Biochemist: How does a nanobody grip a site that mixes greasy side chains, which favor burial, with charged ones, which need water or a polar partner? Our target is a Bet v I/Major latex protein domain-containing protein from Basidiomycota.

Its sequence is: MHFDLGYTSPINPAGAEPKLSVSQVWKGLVQKCRAPQAFVPAISECEILSEDDNGLKRMVTFQAGFGPPAGKVEEHITFQHELRADFLMVGKGSQISNIITPGSGESDLYLTYTFSFNEPTIEPGTPEAEAKLKQYTEQAKGVVPRSVDEIRDMVKQGKI

The starting nanobody is: EVQLLESGGGEVQPGGSLRLSCAASGFTFSFYIMSWYRQAPGKQREWVSTISRDGITNYAESVKGRFTISRDNAKNTLYLQMSSLRAEDTAVYYCAARGLIDDMAEGFAYWGQGTLVTVKP

Predicted structure:
């Protein structure tokens, strides 16, 4: 079955400092796309296969004992500048989107991740399917606010 | 709030042993792949060992046969039993938690604050 879910975090909740702009959040997302190994512990290497203004293709190598049997995943990333990054995992049928949206003011910004995970061995309506959805839902709730926090730390450190 | 709290670090002579613990809270421990990383002064953080949700273990070549990773899901605790310690094992050791989303998503892992292990020269 496919598991389709999303989660949204405010980028600038009350008390958050420094306040982040769309440009700063976008720079942080693009930097992670180019060098994910600095941010994702299971990734040992990332090779950029191609890059232009509209996106990039990369080969991600996992540390031994992680990821698929080949130890590598090819990812195609499409950019809509300062709006969204779309990730296609080649051969897996899974997709992820990272989306920046404004609210009612310049600093009223939101980061949304959407996920489409392909789990072909899991049957809909089973206890296994319910347990997997609980796991994905919890992890999505954690990853989005953590991404905002990491980008804020990058700004604090002068990295972006 | 997610917390990963390492303990059990200290000074030890070469050939000695230490057991590290990582107490986890604020998330469903059994949903996460758990890892140990270490960082020696002036070096990049390096992977040490990982244990899957089902208990499958993997080790960096430099620690195979000397270190044993384990987890207790009932106690929300990750362990690293270190033996035959060498001077090159001197580092701050970090606990990390990684979800299933990290296999297919650009997520950031959760990290502990670390515990210092010093092996005397």
């Amino acid at each position: 079955m496919h598991f389709d879910l999303g989660y949204t975090s405010p980028i600038n909740p009350a008390g958050a400092e420094p306040k982040l702009s769309v440009s700063q959040v976008w720079k942080g997302l693009v930097q992670k796309c180019r060098a994910p190994q600095a941010f994702v512990p299971a990734i040992s290497e990332c090779e950029i296969l191609s890059e232009d203004d509209n996106g990039l293709k990369r080969m991600v190598t996992f540390q031994a004992g992680f990821g698929p049997p080949a130890g590598k995943v090819e990812e195609h990333i499409t950019f809509q500048h300062e709006l969204r990054a779309d990730f296609l995992m080649v051969g897996k049928g899974s997709q992820i989107s990272n989306i920046i949206t404004p609210g009612s003011g310049e600093s009223d910004l939101y980061l949304t991740y959407t996920f489409s995970f392909n789990e072909p061995t899991i049957e809909p309506g089973t206890p296994e399917a319910e347990a997997k959805l609980k796991q994905y839902t919890e992890q999505a709730k954690g990853v989005v606010p953590r991404s905002v926090d990491e980008i804020r730390d990058m700004v604090k450190q002068g990295k972006i | 709030e997610v917390q990963l709290l390492e303990s059990g670090g200290g000074e030890v002579q070469p050939g000695g042993s230490l057991r590290l613990s990582c107490a986890a809270s604020g998330f469903t421990f059994s949903f996460y792949i758990m890892s140990w990383y270490r960082q020696a002064p002036g070096k990049q953080r390096e992977w040490v060992s990982t244990i899957s949700r089902d208990g499958i273990t993997n080790y960096a070549e430099s620690v195979k046969g000397r270190f044993t990773i384990s987890r207790d899901n009932a106690k929300n605790t990750l362990y690293l039993q270190m033996s035959s310690l060498r001077a090159e094992d001197t580092a701050v050791y970090y606990c990390a938690a990684r979800g299933l989303i990290d296999d297919m998503a650009e997520g950031f892992a959760y990290w502990g604050q670390g515990t210092l292990v010093t092996v005397k020269p």

Structural biologist: Every structure and binding outcome here comes from computation, not experiment. Numbering is sequential along each chain, with no antibody scheme. Each trial is compared with the reference, the best design so far.

Biochemist: What does T28I/F31M do in the binder's CDR1 loop?

Structural biologist: It is predicted to bind worse. The replacements remove a hydroxyl and an aromatic ring, but neither this variant nor the start has a reliable placement on the target, so contacts cannot explain the result.

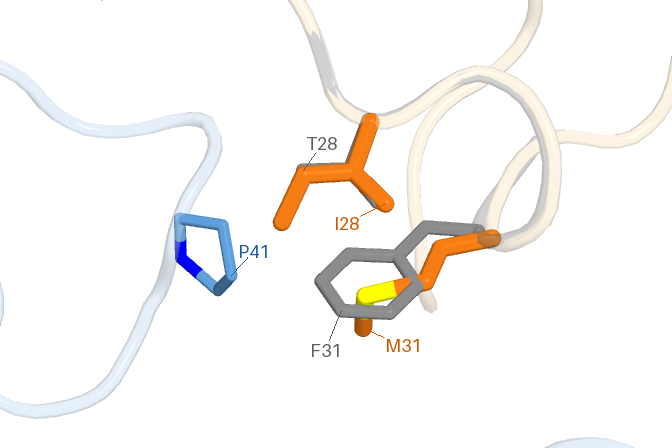
T28I/F31M near target Pro41, with the old binder laid onto the new pose; old side chains are gray, new ones orange and target residues blue. Dashes in these pictures mark polar contacts in a single prediction; the text goes by what most predictions agree on, which may be fewer bonds.

Biochemist: And F31N/I101T/F108Y, spanning CDR1 and CDR3?

Structural biologist: The calculation disfavors it. All three side chains become more polar, though the pose is too uncertain to say what they meet.

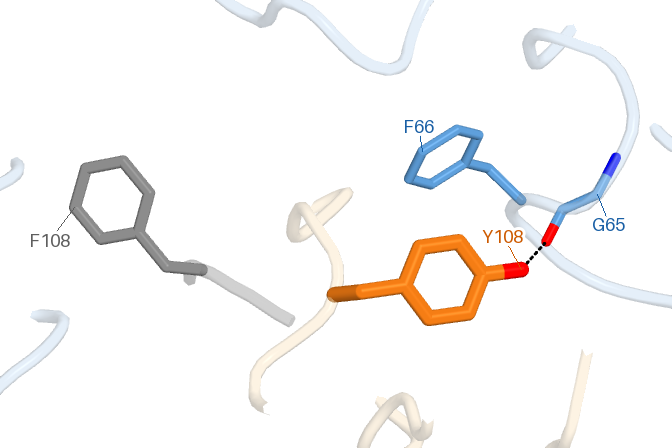
F108Y near target Gly65 and Phe66, with the old binder overlaid on the new pose.

Biochemist: What about T28M alone?

Structural biologist: Predicted binding is reduced. Here a flexible thioether serves less well than threonine's short, hydroxyl-bearing side chain, with no dependable structure to show why.

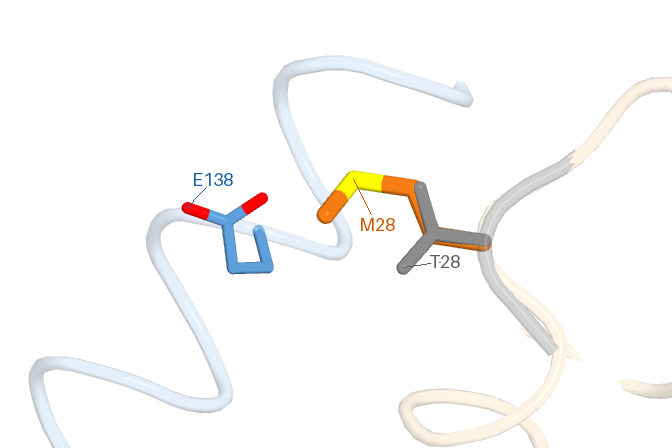
T28M near target Glu138, with the old binder overlaid on the new pose.

Biochemist: How does T28A/R53S/I101Q fare, with a replacement in each CDR?

Structural biologist: It is inferior by the score. The binder loses a positive charge, shortens Thr28 and trades hydrophobic Ile101 for an amide. Its placement stays unresolved, and these effects cannot be separated.

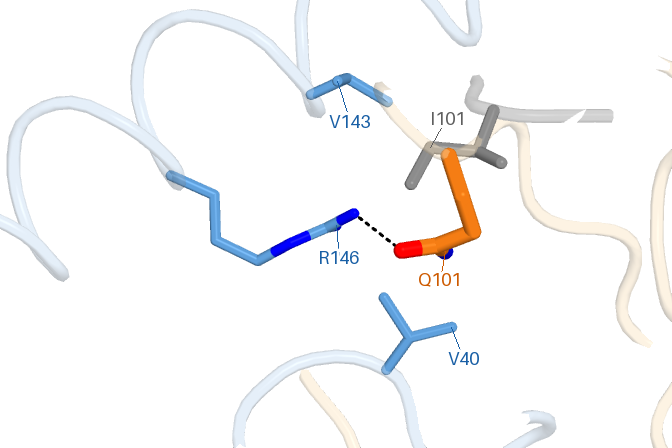
I101Q near target Val40, Val143 and Arg146, with the old binder overlaid on the new pose.

Biochemist: What happens with G99R/F108H in CDR3?

Structural biologist: The pair is predicted to destabilize the complex. Arginine adds bulk and charge where glycine allows flexibility, and histidine is more polar than phenylalanine, but there are no trustworthy contacts to interpret.

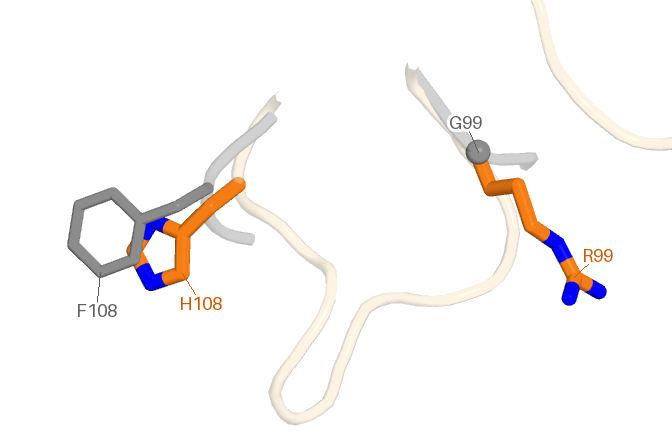
G99R/F108H, with the old binder overlaid on the new pose and no target residue close enough to draw.

Biochemist: And G99S/M104R/G107I in the same loop?

Structural biologist: It is predicted to bind worse, so the start remains the reference. Losing two glycines could restrict the loop's shape, although that is conjecture without a settled pose.

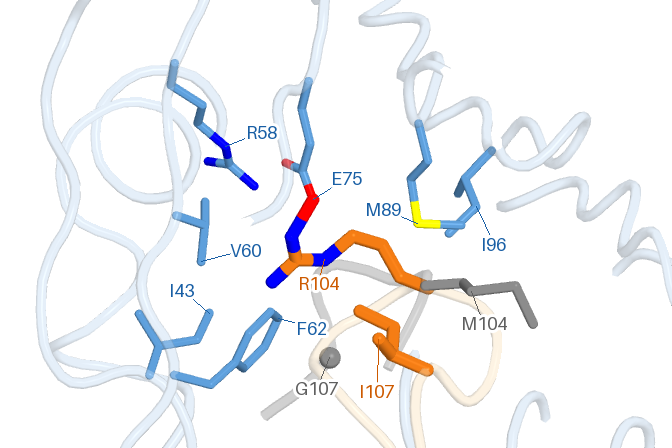
M104R/G107I with target residues including Arg58, Phe62, Glu75 and Met89.

Biochemist: What does N58Y do in CDR2?

Structural biologist: Predicted binding is improved, and this becomes the reference. The model now places the binder confidently, with its Tyr58 against target Ala64 and Gly65. A broad ring resting on these small loop residues may help settle this particular design.

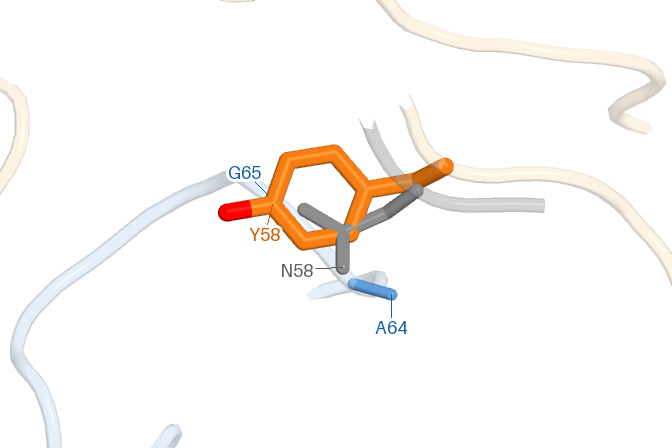
N58Y beside target Ala64 and Gly65.

Biochemist: What about Y58N/R98L/L100Q, which restores that asparagine and alters CDR3?

Structural biologist: It is predicted to bind far better, and all three replacements carry forward. Binder Asn58 touches target Ala64 and hydrogen-bonds to its backbone, so the tyrosine is dispensable here. Binder Leu98 lies against target Pro41 and Phe66, a nonpolar surface that plausibly suits it, whereas arginine meets Ala42 and Phe66.

Binder Gln100 only grazes the target, giving up leucine's packing with target Phe115, Phe117, Gln139 and Val143 and a backbone hydrogen bond to Gln139. Meanwhile, binder Ile101 gains contact with target Gln139 and Val143, and binder Asp102 exchanges a backbone bond to target Gly67 for a salt bridge with Lys92. CDR3 seems to reseat itself, but no single replacement can take the credit.

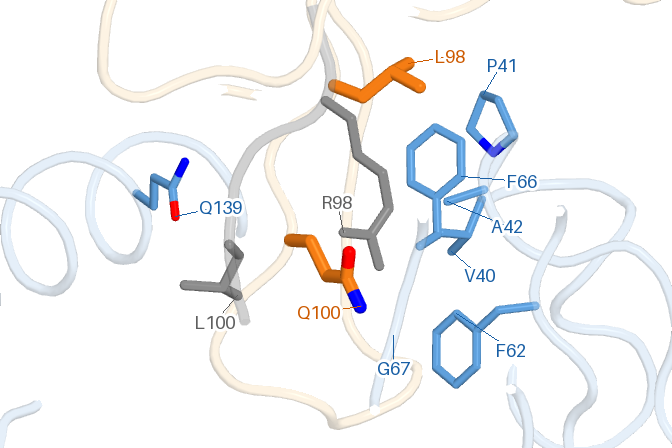
R98L/L100Q with target residues including Pro41, Ala42, Phe66 and Gln139.

Biochemist: How does Y32F in CDR1 compare?

Structural biologist: Predicted binding is essentially unchanged, and the reference keeps Tyr32. That tyrosine hydrogen-bonds to target Glu138 and rests on Gln139, while phenylalanine simply leans on Glu138. The hydroxyl appears to add little net benefit.

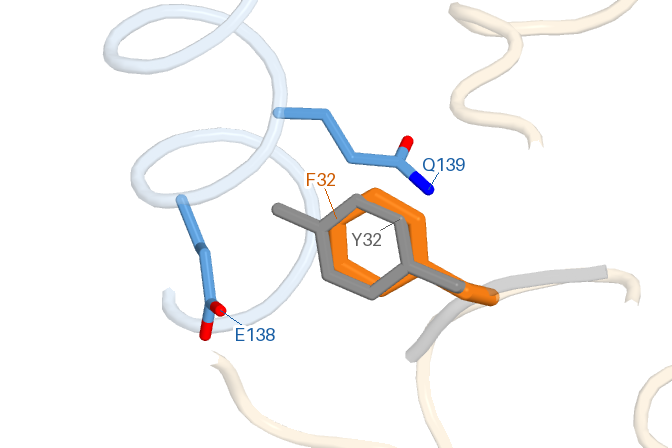
Y32F beside target Glu138 and Gln139.

Biochemist: And Y32K/G107A?

Structural biologist: The calculation strongly disfavors it. In the reference, binder Tyr32 engages target Glu138 and Gln139, and binder Gly107 brushes target Val40 and Val143; the variant cannot be placed reliably. Lysine might seem a natural partner for glutamate, but losing the ring, constraining the glycine position, or both could outweigh that attraction.

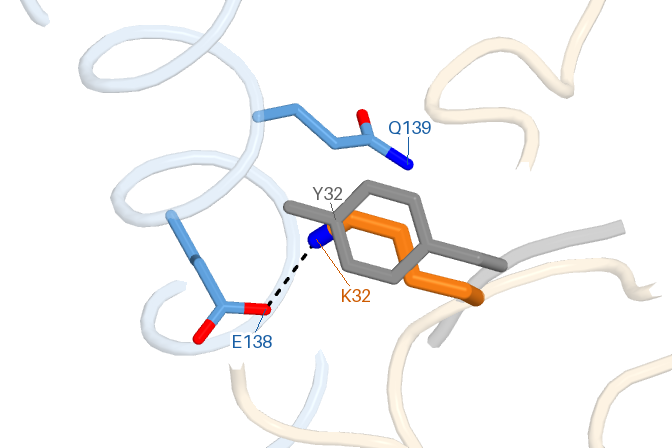
Y32K with target Glu138 and Gln139.

Biochemist: What comes of F31A/Y32W?

Structural biologist: It is predicted to bind worse. Binder Phe31 covers Lys134, Gln135 and Glu138 on a target helix, and its backbone hydrogen-bonds to Gln139; alanine holds no lasting contact. Binder Trp32 retains tyrosine's partners, which suggests the missing phenyl ring is the cost, though the trial does not isolate it.

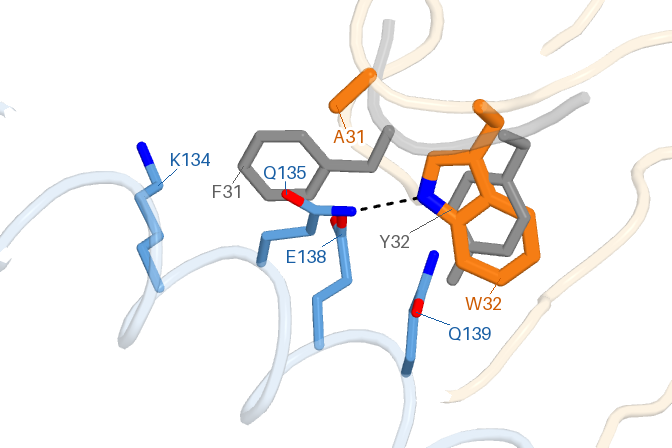
F31A/Y32W beside target Lys134, Gln135, Glu138 and Gln139.

Biochemist: What about L98I/I101F in CDR3?

Structural biologist: The pair is predicted to stabilize the complex and joins the reference. Binder Phe101 keeps isoleucine's contacts with target Phe115, Phe117, Gln139 and Val143 and adds Ala140, perhaps filling this aromatic-lined space more fully. Binder Ile98 keeps target Phe66 but loses Pro41. Elsewhere, binder Trp47 reaches target Ala64, and binder Arg53 reaches target Gln135. Either replacement could contribute.

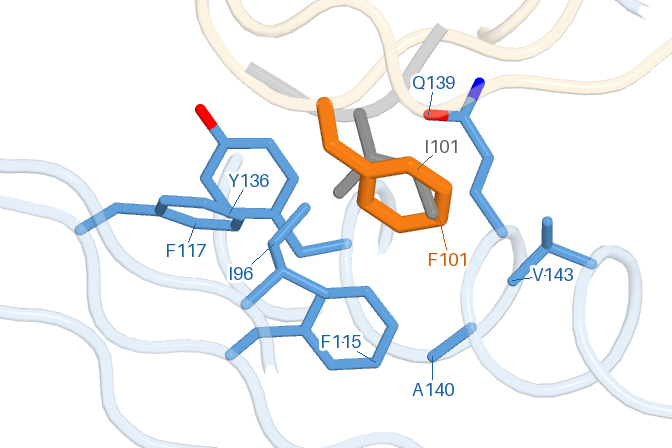
I101F among target residues including Phe115, Phe117, Ala140 and Val143.

Biochemist: How does Q100F/D102G/E106D fare?

Structural biologist: By the score, it is inferior. Binder Phe100 meets target Ala42, Phe62 and Gly67, whereas glutamine now rests on Phe66. Binder Gly102 loses aspartate's salt bridge to target Lys92 and hydrogen bond to Ser94, while the shorter binder Asp106 keeps target Ile96 but loses Val143. These losses may outweigh both the new packing and the removal of a negative charge near target Glu119.

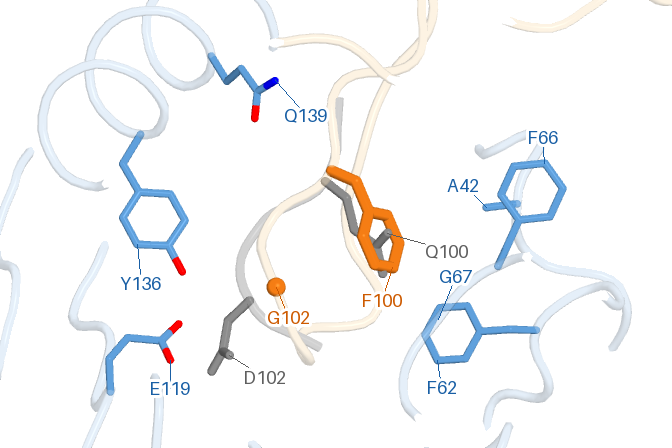
Q100F/D102G with target residues including Phe62, Phe66, Glu119 and Tyr136.

Biochemist: And D103V/A105I/A109W?

Structural biologist: Predicted binding is reduced. Binder Val103 meets target Phe117 and Glu119 instead of Pro68 and Met89. Binder Ile105 spreads beyond target Val60 to neighbors including Ile43 and Phe62, but loses alanine's backbone hydrogen bond to Glu75. Binder Trp109 extends along the target from Pro41 to Ala38 and adds a backbone bond to Arg146. Yet binder Trp47 and Thr50 lose contacts with the target loop spanning Gln63 to Phe66, so the added bulk may displace other parts of the interface.

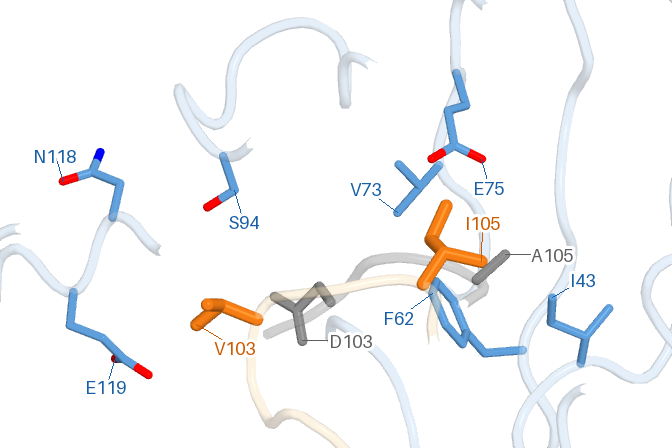
D103V/A105I with target residues including Ile43, Phe62, Glu75 and Glu119.

Biochemist: What does I33W/D103L/E106Y do across CDR1 and CDR3?

Structural biologist: It is disfavored by the calculation. Binder Trp33 touches target Phe66 as isoleucine does, and binder Leu103 keeps target Met89 but loses Pro68. Binder Tyr106 retains target Ile96 and trades Val143 for Phe87, Tyr113 and a hydrogen bond to Asn98. Binder Arg53 also leaves target Gln135. These mixed changes offer no clear explanation.

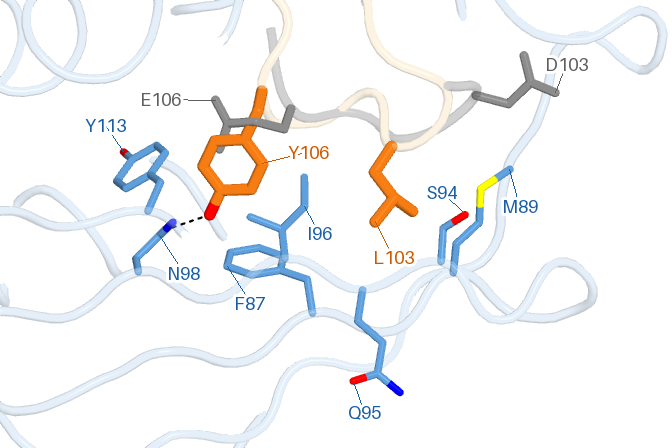
D103L/E106Y with target residues including Phe87, Met89, Asn98 and Tyr113.

Biochemist: How about M104K in CDR3?

Structural biologist: It is about level by the score, so Met104 stays. Methionine lies across target strand residues Phe87, Met89, Ser94, Gln95 and Ile96. Lysine keeps target Met89 and Ser94, reaches Phe117 and forms a salt bridge with Glu119. That pairing may just offset the lost packing and the cost of taking a charge out of water.

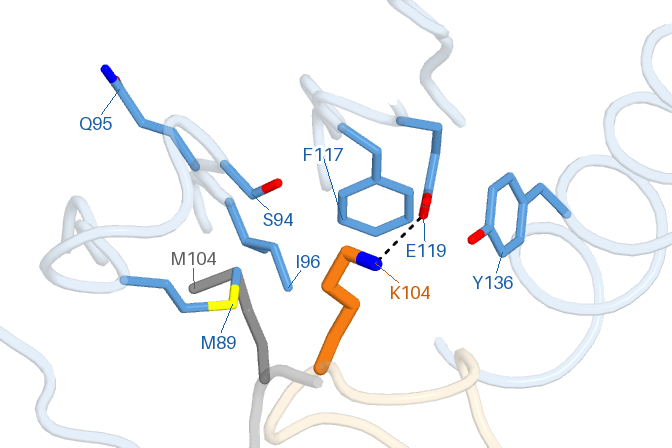
M104K with target residues including Met89, Ser94, Phe117 and Glu119.

Biochemist: And T28N/D103V?

Structural biologist: This variant is predicted to bind worse. Binder Thr28 hydrogen-bonds to target Glu138 through both backbone and side chain; asparagine keeps only the backbone bond. Binder Tyr32 also loses its bond to that glutamate, and binder Asn58 its packing with target Ala64. Binder Val103 retains aspartate's contacts with target Pro68 and Met89. A weakened CDR1 network is a plausible cause, but the lost charge may matter too.

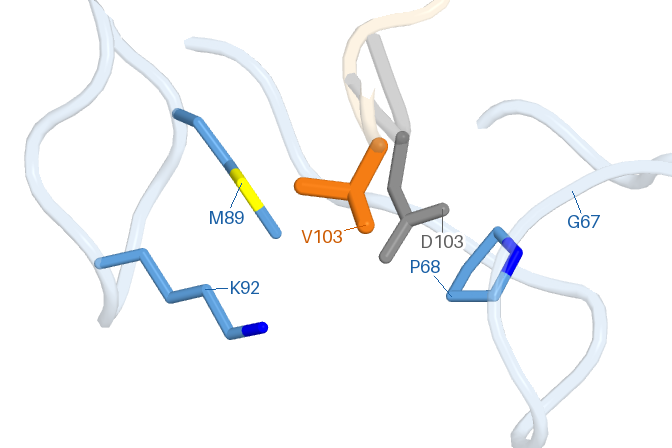
D103V beside target Gly67, Pro68, Met89 and Lys92.

Biochemist: Which design ranks highest overall?

Structural biologist: The reference established by L98I/I101F, which differs from the start by R98I/L100Q/I101F. It is predicted to bind far better than the start, with a confidently modelled interface.

Its sequence is: EVQLLESGGGEVQPGGSLRLSCAASGFTFSFYIMSWYRQAPGKQREWVSTISRDGITNYAESVKGRFTISRDNAKNTLYLQMSSLRAEDTAVYYCAAIGQFDDMAEGFAYWGQGTLVTVKP

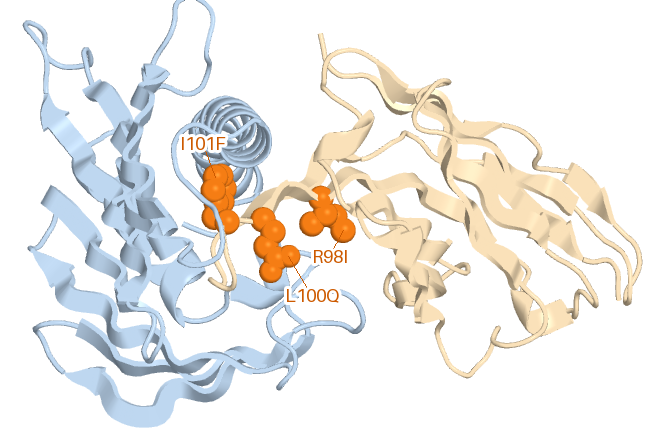
The whole final complex, with the target pale blue, the binder pale orange and the R98I/L100Q/I101F side chains as orange spheres.

Biochemist: So what does this target want from a binder?

Structural biologist: The predictions favor a CDR3 that combines hydrophobic packing with well-placed polar groups. Binder Phe101 sits against target Phe115, Phe117 and Val143, while aliphatic Ile98 and polar Gln100 on the binder meet target Phe66. Binder Asp102 pairs with target Lys92, small binder Ala105 offers its backbone to target Glu75, and binder position 104 accepts a long, flexible methionine or lysine.

Along the target helix around Glu138, they favor binder Thr28 and aromatic rings at binder positions 31 and 32, with the tyrosine hydroxyl optional. Binder Phe108 covers more of that helix, while binder Ile33, Trp47, Thr50 and Asn58 hold the target loop from Gln63 to Phe66.

They disfavor combinations that strip the CDR1 rings, remove the binder's aspartates at 102 or 103, or add bulk at the expense of existing contacts. Since most of those replacements come in groups, the predicted preferences are firmer for the combinations than for any one residue.